The starting design is an antibody Fv that sits across two helices and a neighbouring strand of its target, a VOC family protein from Alphaproteobacteria.

The target's sequence is MTAGLGRLILYTHRLEATAAFYSRYFGYEVHRQDGDRIVELRPPASGAVLMLHPAAKGQRQGQSLVKLVFDVKDVEAFCAAAKADGLTFGPIHKAEGYLFANAKDPSGNSISVSSRAFAQGSEKAG

The starting Fv is VH: QVQLQESGPGLVAPSQSLSITCTVSGFSLTVYAVNWVRQPPGKGLEWLGMISDDDYTAYNSALKSRLSISKDNSKSQVFLKMNSLHTDDTARYYCARQIFRNFRYWGQGTTLTVSS VL: DIVLTQSPASLSASVGETVTITCRASGNLYGQLAWYQQKQGKSPQLLVYYADKLADGVPSRFSGSGSGTQYSLKINSLQPEDFGSYYCQHSYNGKFTFGGGTKLEIK

Predicted structure:
């Protein structure tokens, strides 16, 4: 019996802004039940659910060593489209066989877009 | 420059099938999704379906049984096929490039008339 | 599936007037509502996205607002080029829905 990673919980003081961010740029669908403090962000295809939980008073944002990486085939095109829509990524970095760029979400969490999942070597290694 | 251009048969008899081609330039179909939208004369916009960069398709639930969307990335073409045409399918047919949740670039549209 | 109901279906107004068009949804849209303008004989063009964000090049006399199931497009100080049809749009899980449209005519 095995278990997959189904959900990530992001504690945030900026619940609505953070939900809007993932919904707009990464296609997540917002789901919220009556009386629930948690907002679920359901992915457009496959992937883990992102859950936004109100942060406790005094919890600081942006201290996680975790980065959320979104797989995109064309990092340059994605960053250009995002910039036109108001999200500016940092410089595009060239790695061995792929590109990536970094940004932060409204809660200060680190994110990347990366073409590593589509690199030639990663597909042929399988 | 991003451009989309629709081409189709113009006039088709009822019960026949339709094929409309959207030819795109200035972007890659391996990166952007393309959507189909129609507009009957004097009426509003109706979303028909889409094809994503990864060949995922979604369709208007009311029309799903009659629609098929496919593409040829190497020719920069997206194809809309619709079977069992009715006179109610008379409309202007548009293709549009999706950016996130919006259609920022549209073709000029092509008119289909379904008449005996 | 979400149904979008626009009102009014048609509206007559004079240059210089301020008008408001509404879009009511059958369920919560969570702000994922866009507005499009379609001038006679032309393709639609995006005006507003995510309820209240103006698309590039759209004059500031246009504004969007709303939340939940109720959304509005307001046009201050109408210009001759603003006459045409207006459509709201929502998307969910890769599927799109348009409202029935509002035709804005010169009085």
């Amino acid at each position: 019996m095995t278990a997959g990673l189904g959900r990530l919980i992001l504690y945030t003081h900026r619940l609505e802004a953070t939900a809007a961010f993932y919904s707009r740029y990464f296609g997540y669908e917002v789901h919220r039940q009556d009386g629930d403090r948690i907002v679920e962000l359901r992915p457009p295809a496959s992937g883990a659910v992102l859950m936004l939980h109100p942060a406790a008073k005094g919890q600081r944002q942006g201290q996680s060593l975790v980065k959320l990486v979104f797989d995109v085939k064309d990092v340059e095109a994605f960053c250009a489209a995002a910039k036109a829509d108001g999200l500016t990524f940092g410089p595009i970095h060239k790695a061995e066989g792929y590109l990536f760029a970094n940004a932060k979400d409204p809660s200060g969490n680190s994110i990347s877009v990366s073409s590593r999942a589509f690199a030639q070597g990663s597909e042929k290694a399988g | 420059q991003v451009q989309l251009q629709e081409s189709g048969p113009g006039l088709v008899a009822p019960s026949q099938s339709l094929s409309i081609t959207c030819t795109v330039s200035g972007f890659s179909l391996t990166v952007y999704a393309v959507n189909w939208v129609r507009q009957p004369p004097g009426k509003g916009l109706e979303w028909l379906g889409m094809i994503s960069d990864d060949d995922y398709t979604a369709y208007n639930s009311a029309l799903k049984s009659r629609l098929s969307i496919s593409k040829d990335n190497s020719k920069s073409q997206v194809f809309l096929k619709m079977n069992s045409l009715h006179t109610d399918d008379t409309a202007r047919y548009y293709c549009a490039r999706q950016i996130f949740r919006n259609f920022r670039y549209w073709g000029q549209g092509t008119t289909l008339t379904v008449s005996s | 599936d979400i149904v979008l109901t626009q009102s009014p279906a048609s509206l007559s107004a004079s240059v210089g007037e301020t008008v408001t068009i509404t879009c009511r949804a059958s369920g919560n849209l969570y702000g994922q509502l866009a507005w499009y303008q379609q001038k006679q004989g032309k393709s639609p063009q995006l005006l507003v996205y995510y309820a209240d964000k103006l698309a590039d090049g759209v004059p500031s006399r246009f504004s969007g607002s709303g939340s939940g199931t109720q959304y509005s497009l307001k046009i201050n100080s109408l210009q001759p080029e603003d006459f045409g049809s207006y459509y709201c749009q929502h998307s969910y899980n890769g599927k799109f829905t348009f409202g029935g449209g509002t035709k804005l005519e010169i009085k």

HC and LC mark the binder's heavy and light chains, each numbered sequentially rather than by an antibody scheme. Every structure and effect we discuss comes from computational prediction of the interface, not from measurement.

At the centre, HC Phe100 lies against the target's Tyr25, Phe78, Ala81, Ala82 and Asp85. HC Arg101 hydrogen-bonds to target Ser23 and the Tyr28 backbone, and pairs with target Glu29. Salt bridges also join HC Asp53 to target Lys73 and HC Arg104 to target Asp85, while the LC covers target Ala20, Ser23, Arg24, Glu29 and Val30. We compare each variant with the parent, meaning the best design so far.

We begin with aspartate in place of HC Tyr32, a CDR-H1 residue that only grazes target Ala77 and Ala81. Predicted affinity falls sharply relative to the parent, and no reliable pose emerges. Such light contacts hardly explain this; perhaps the ring supports the binding loops, or a charge is unwelcome beside the alanines.

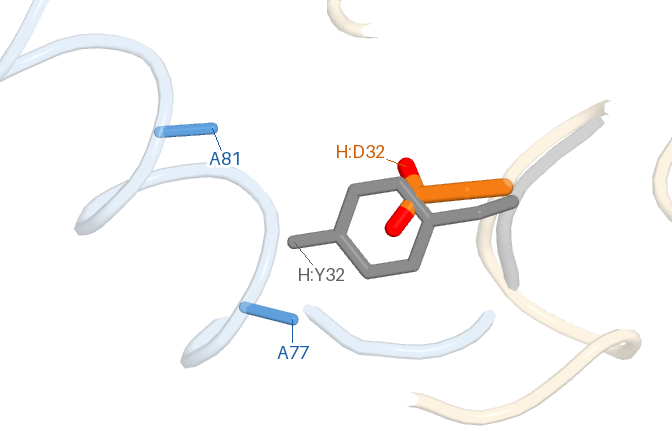
Aspartate in place of HC Tyr32, laid onto the parent's pose near target Ala77 and Ala81, with the old side chain gray, the new one orange and target residues blue. In every panel, a dashed line is a polar contact in that particular model; the text counts only contacts that most of the models share.

Next comes leucine in place of LC Tyr49, a framework residue resting on target Arg24. Introducing it increases predicted affinity, and this variant becomes the parent. Leucine itself only brushes target Asp85, but its neighbour LC Tyr50 leaves target Ala20 to pack on Arg24 and Asp85, hydrogen-bonding to the latter. A more compact hydrophobic side chain may give that ring room to settle.

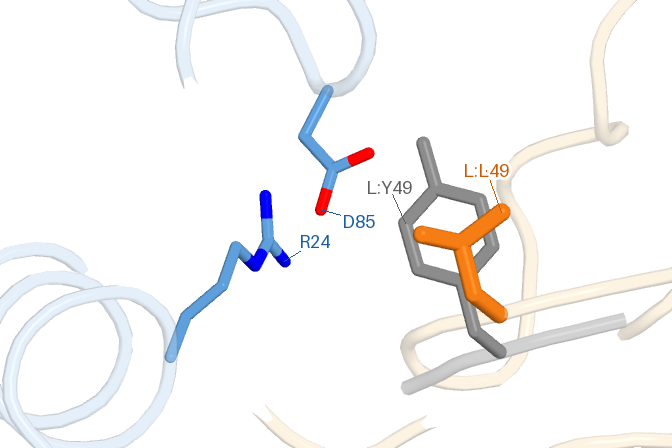
Leucine in place of LC Tyr49, with target Arg24 and Asp85.

Now consider lysine in place of HC Asn102, in CDR-H3. The asparagine originally hydrogen-bonded to target Arg24 but has no steady partner in this parent. The resulting complex is predicted to be tighter, so we carry the lysine forward. It forms a salt bridge with target Asp85, which probably outweighs HC Phe100 losing touch with that residue.

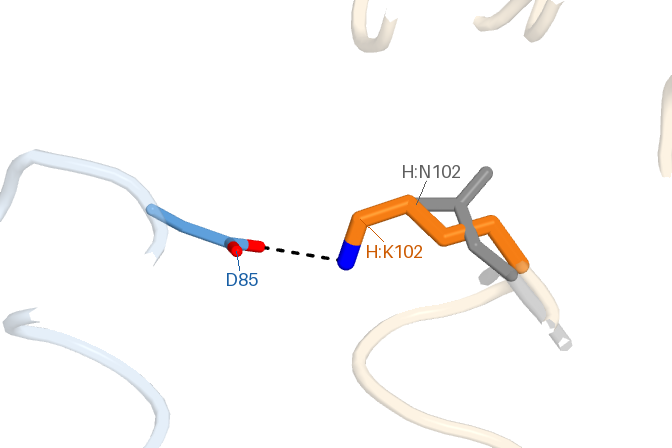
Lysine in place of HC Asn102, with target Asp85.

In CDR-L2 we try phenylalanine in place of LC Tyr50, removing the hydroxyl from the ring that contacts target Arg24 and Asp85. Predicted affinity is maintained, and the parent stays. The hydrogen bond goes, but the ring keeps both packing partners and adds target Tyr25, while HC Phe100 regains Asp85. The hydroxyl appears dispensable.

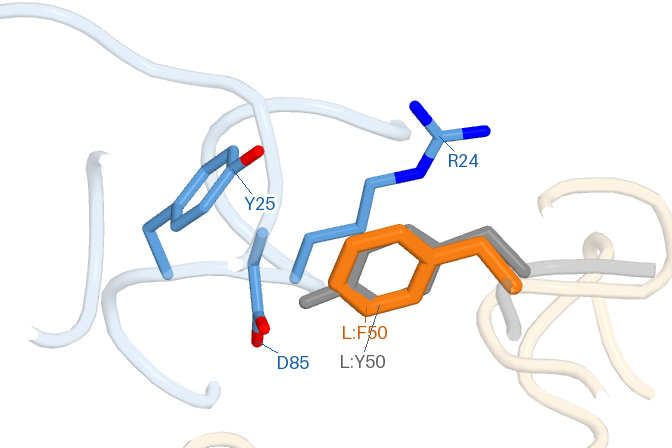
Phenylalanine in place of LC Tyr50, with target Arg24, Tyr25 and Asp85.

Over in CDR-H2, we put glycine in place of HC Asp55, which makes no lasting contact with the target. The substitution leaves predicted affinity essentially unchanged and is not kept. Glycine finds no partner either, so this position probably contributes little to the interface.

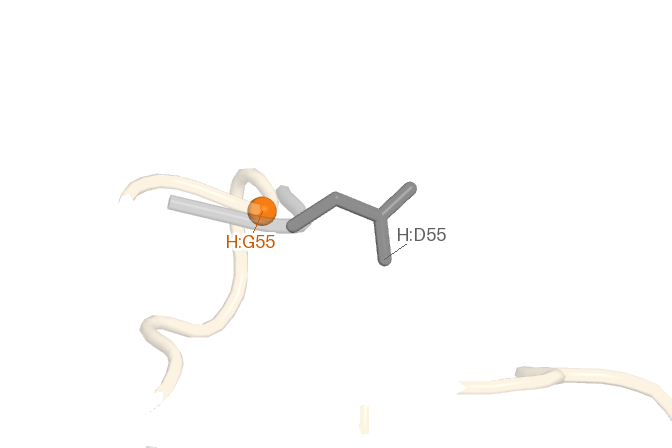
Glycine in place of HC Asp55, with no target residue near enough to draw.

What about tryptophan in place of HC Phe100, the ring nestled against target Tyr25, Phe78, Ala81 and Ala82? This complex is predicted to be far looser than the parent's. The variant has no dependable pose, so we can only infer that the larger ring overfills a snug hydrophobic site.

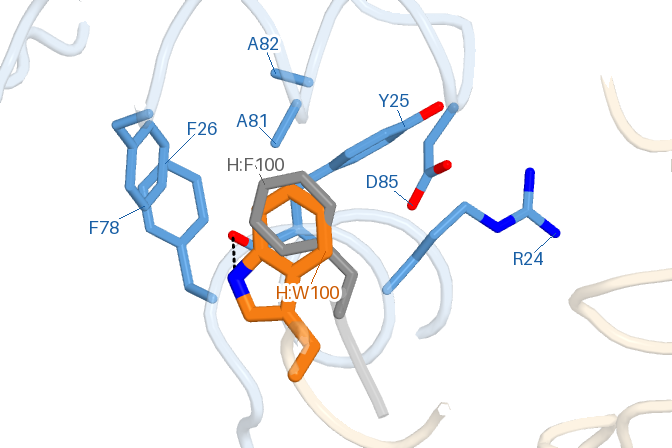
Tryptophan in place of HC Phe100, with target residues including Tyr25, Phe78, Ala81 and Ala82.

Back in CDR-L2, we take methionine in place of LC Lys53, which leans on target Asp85. Computed affinity holds level, and we keep the lysine. Methionine packs on the same residue, and HC Phe100 touches it again. This suggests that the length of the side chain serves here, with or without a charge.

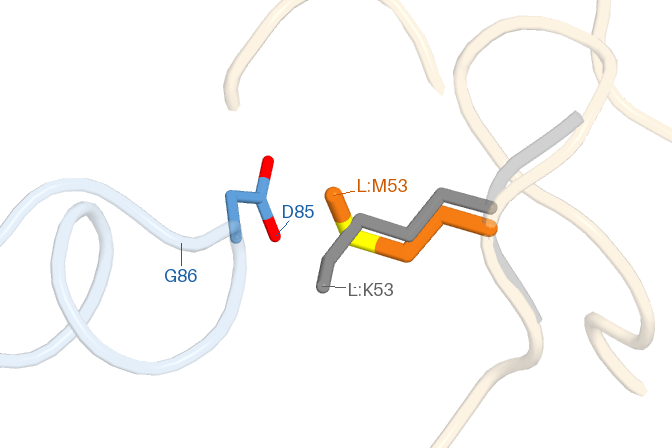
Methionine in place of LC Lys53, with target Asp85 and Gly86.

Then we have histidine in place of LC Leu49, which in the present parent packs on target Asp85. Introducing histidine lowers predicted affinity. It makes only glancing contact with Asp85, and HC Arg104 loses its salt bridge there, although HC Phe100 regains contact. A flat, polar ring may fill this space less well than leucine.

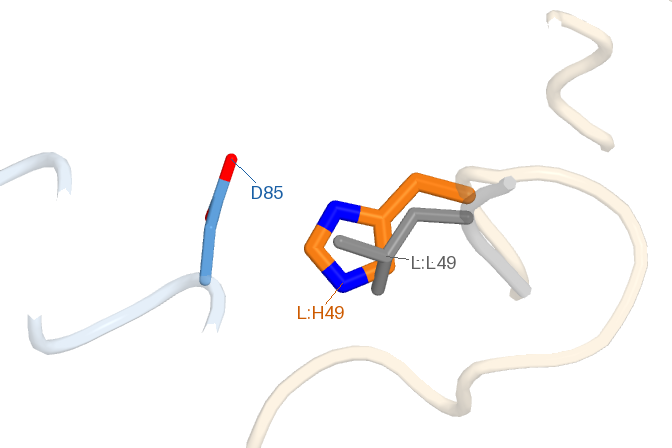
Histidine in place of LC Leu49, with target Asp85.

Another variant has arginine in place of HC Phe100, amid target Tyr25, Phe78, Ala81 and Ala82. The modelled complex is much looser, and the pose shifts. Arginine merely skims target Arg24 through Gly27. The LC picks up target Glu16, but the HC loses its contacts with Lys73 and Asp74 and a hydrogen bond to Ser23. A charged group is probably a poor match for the hydrophobic site that anchors the binder.

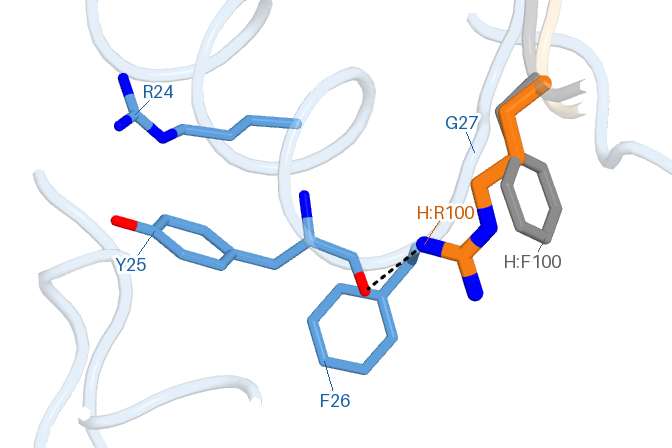
Arginine in place of HC Phe100, with the old binder laid onto the new pose beside target Arg24, Tyr25, Phe26 and Gly27.

With arginine in place of LC Lys53, we revisit that packing contact on target Asp85. Predicted affinity stays about the same, as does the parent. Arginine preserves the packing and adds a hydrogen bond to the Asp85 backbone, to no evident benefit. The position seems tolerant of long side chains.

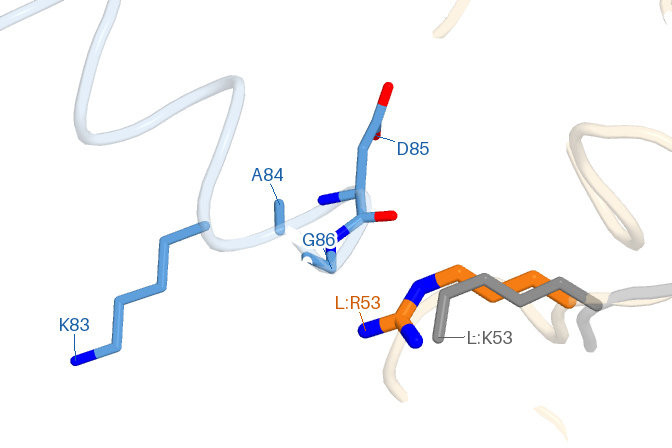
Arginine in place of LC Lys53, with target Lys83, Ala84, Asp85 and Gly86.

We also try arginine in place of LC Tyr50, whose ring spans target Arg24 and Asp85. This substitution greatly reduces predicted affinity. The new arginine still packs on Arg24 but loses Asp85, and it brings two positive charges close together. Repulsion probably compounds the loss of the ring.

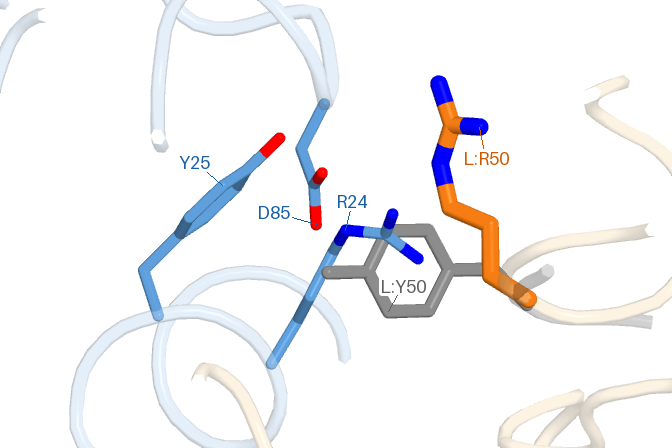
Arginine in place of LC Tyr50, with target Arg24, Tyr25 and Asp85.

Next door, threonine in place of LC Leu49 changes the framework residue that rests on target Asp85. We expect a looser complex from this variant. Threonine makes no stable target contact, and the HC Arg104 salt bridge again disappears. Being smaller than tyrosine is apparently not enough; leucine's reach and hydrophobicity seem to matter.

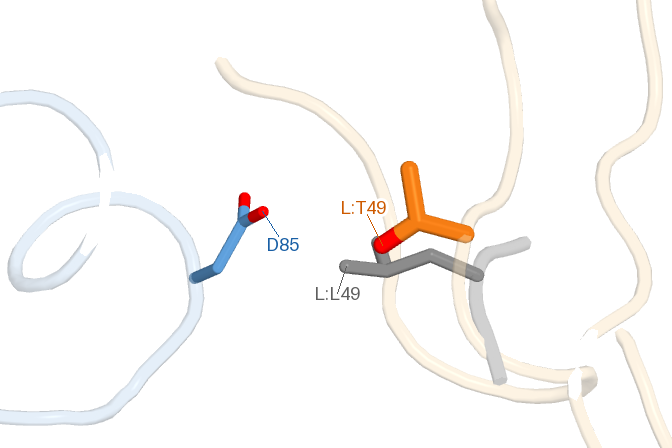
Threonine in place of LC Leu49, with target Asp85.

Now take isoleucine in place of LC Tyr50, again at the contact with target Arg24 and Asp85. Predicted affinity drops steeply. Isoleucine keeps only Arg24, and although HC Phe100 recovers Asp85, HC Lys102 now lies close to the like charge of Arg24. Since phenylalanine is tolerated here, the position likely needs a broad aromatic ring rather than hydrophobicity alone.

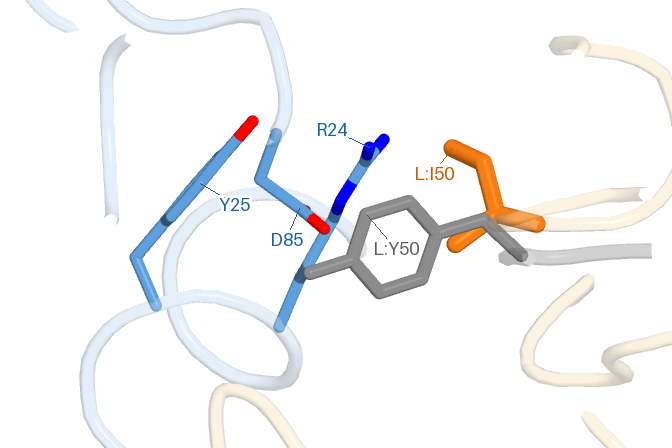
Isoleucine in place of LC Tyr50, with target Arg24, Tyr25 and Asp85.

In CDR-H2, glutamate in place of HC Asp53 lengthens the side chain that pairs with target Lys73. Introducing it makes little difference to predicted affinity, and aspartate stays. The salt bridge fades to a faint contact, which suggests that this ion pair adds little.

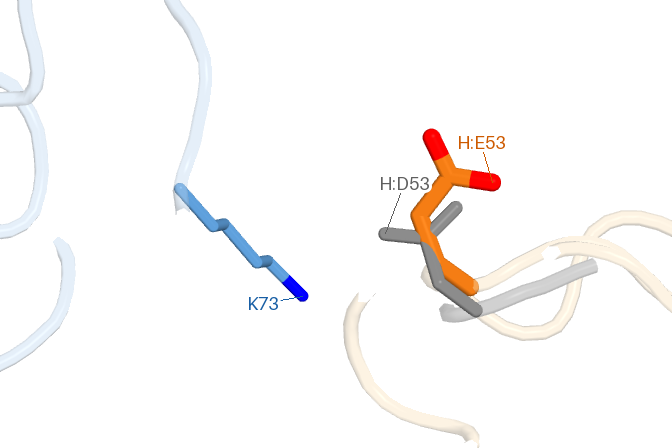
Glutamate in place of HC Asp53, with target Lys73.

Lysine in place of HC Arg104 alters another salt bridge, from CDR-H3 to target Asp85. The complex is predicted to be about as tight as the parent's, and we retain arginine. Lysine has no steady target contact, while HC Phe100 returns to Asp85. The bridge thus looks expendable, so losing it probably does not by itself explain the histidine and threonine results at LC position 49.

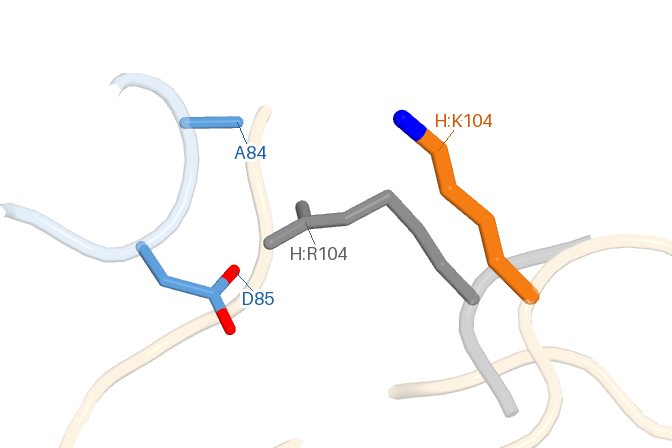
Lysine in place of HC Arg104, with target Ala84 and Asp85.

Moving to CDR-L1, we put histidine in place of LC Tyr30, which packs on Val30 in the target's strand. Computed affinity decreases. Yet histidine keeps that packing and adds a hydrogen bond to the Val30 backbone, so the contacts do not explain the result. The larger, less polar ring may simply cover valine better.

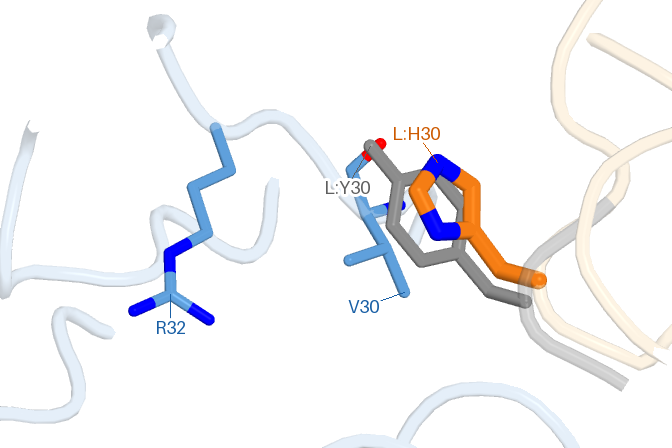
Histidine in place of LC Tyr30, with target Val30 and Arg32.

In CDR-L3, we try arginine in place of LC Gly94, which has no consistent contact with the target. Introducing it raises predicted affinity, and the variant becomes the parent. Arginine packs on Pro44 in a target loop, and HC Phe100 regains target Asp85. That second contact also returns in variants that do no better, so the new reach to Pro44 is the likelier reason.

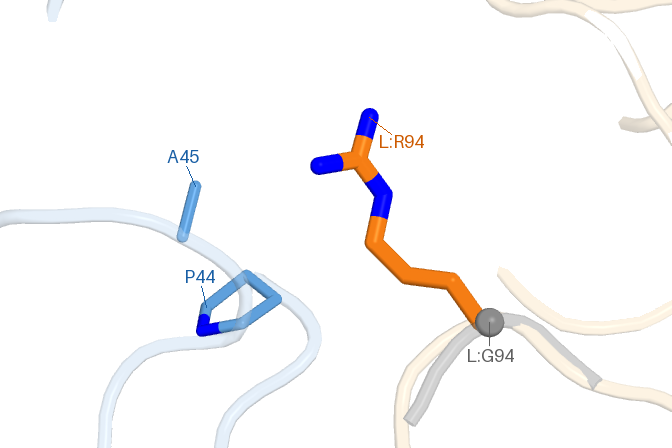
Arginine in place of LC Gly94, with target Pro44 and Ala45.

This gives us the best design overall, carrying LC Leu49, HC Lys102 and LC Arg94. Its interface is modelled with confidence, and it is predicted to bind far more tightly than the starting Fv.

Its sequence is VH: QVQLQESGPGLVAPSQSLSITCTVSGFSLTVYAVNWVRQPPGKGLEWLGMISDDDYTAYNSALKSRLSISKDNSKSQVFLKMNSLHTDDTARYYCARQIFRKFRYWGQGTTLTVSS VL: DIVLTQSPASLSASVGETVTITCRASGNLYGQLAWYQQKQGKSPQLLVLYADKLADGVPSRFSGSGSGTQYSLKINSLQPEDFGSYYCQHSYNRKFTFGGGTKLEIK

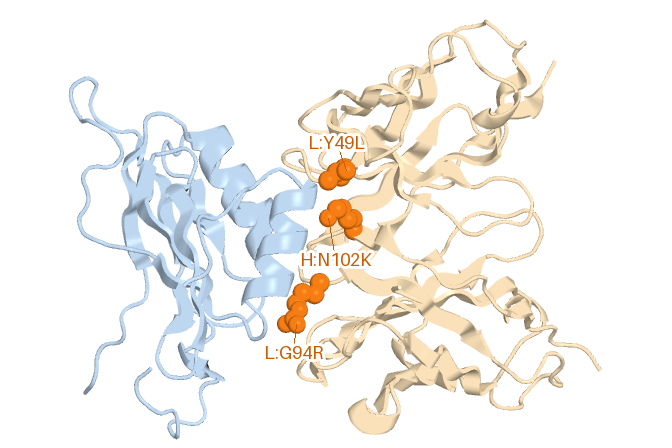
The whole final complex, with the target pale blue, the binder pale orange and side chains that differ from the start as orange spheres.

So what does this target want? The predictions favor phenylalanine at HC 100, against the target's hydrophobic patch between the helices, and an aromatic ring at LC 50, across target Arg24 and Asp85. Around Asp85 they favor leucine at LC 49 and lysine's positive charge at HC 102. Farther out, they prefer tyrosine at HC 32 and LC 30, and arginine at LC 94 reaching target Pro44. HC Arg101 keeps its polar network with target Ser23, Tyr28 and Glu29, though no variant tests it.

HC 53, 55 and 104 and LC 53 tolerate the substitutions tried. The predictions argue against extra bulk or charge at HC 100, aspartate at HC 32, polar replacements at LC 49, and giving up the ring at LC 50, including for a positive charge beside target Arg24. Throughout, well-fitted packing appears to count for more than an added hydrogen bond.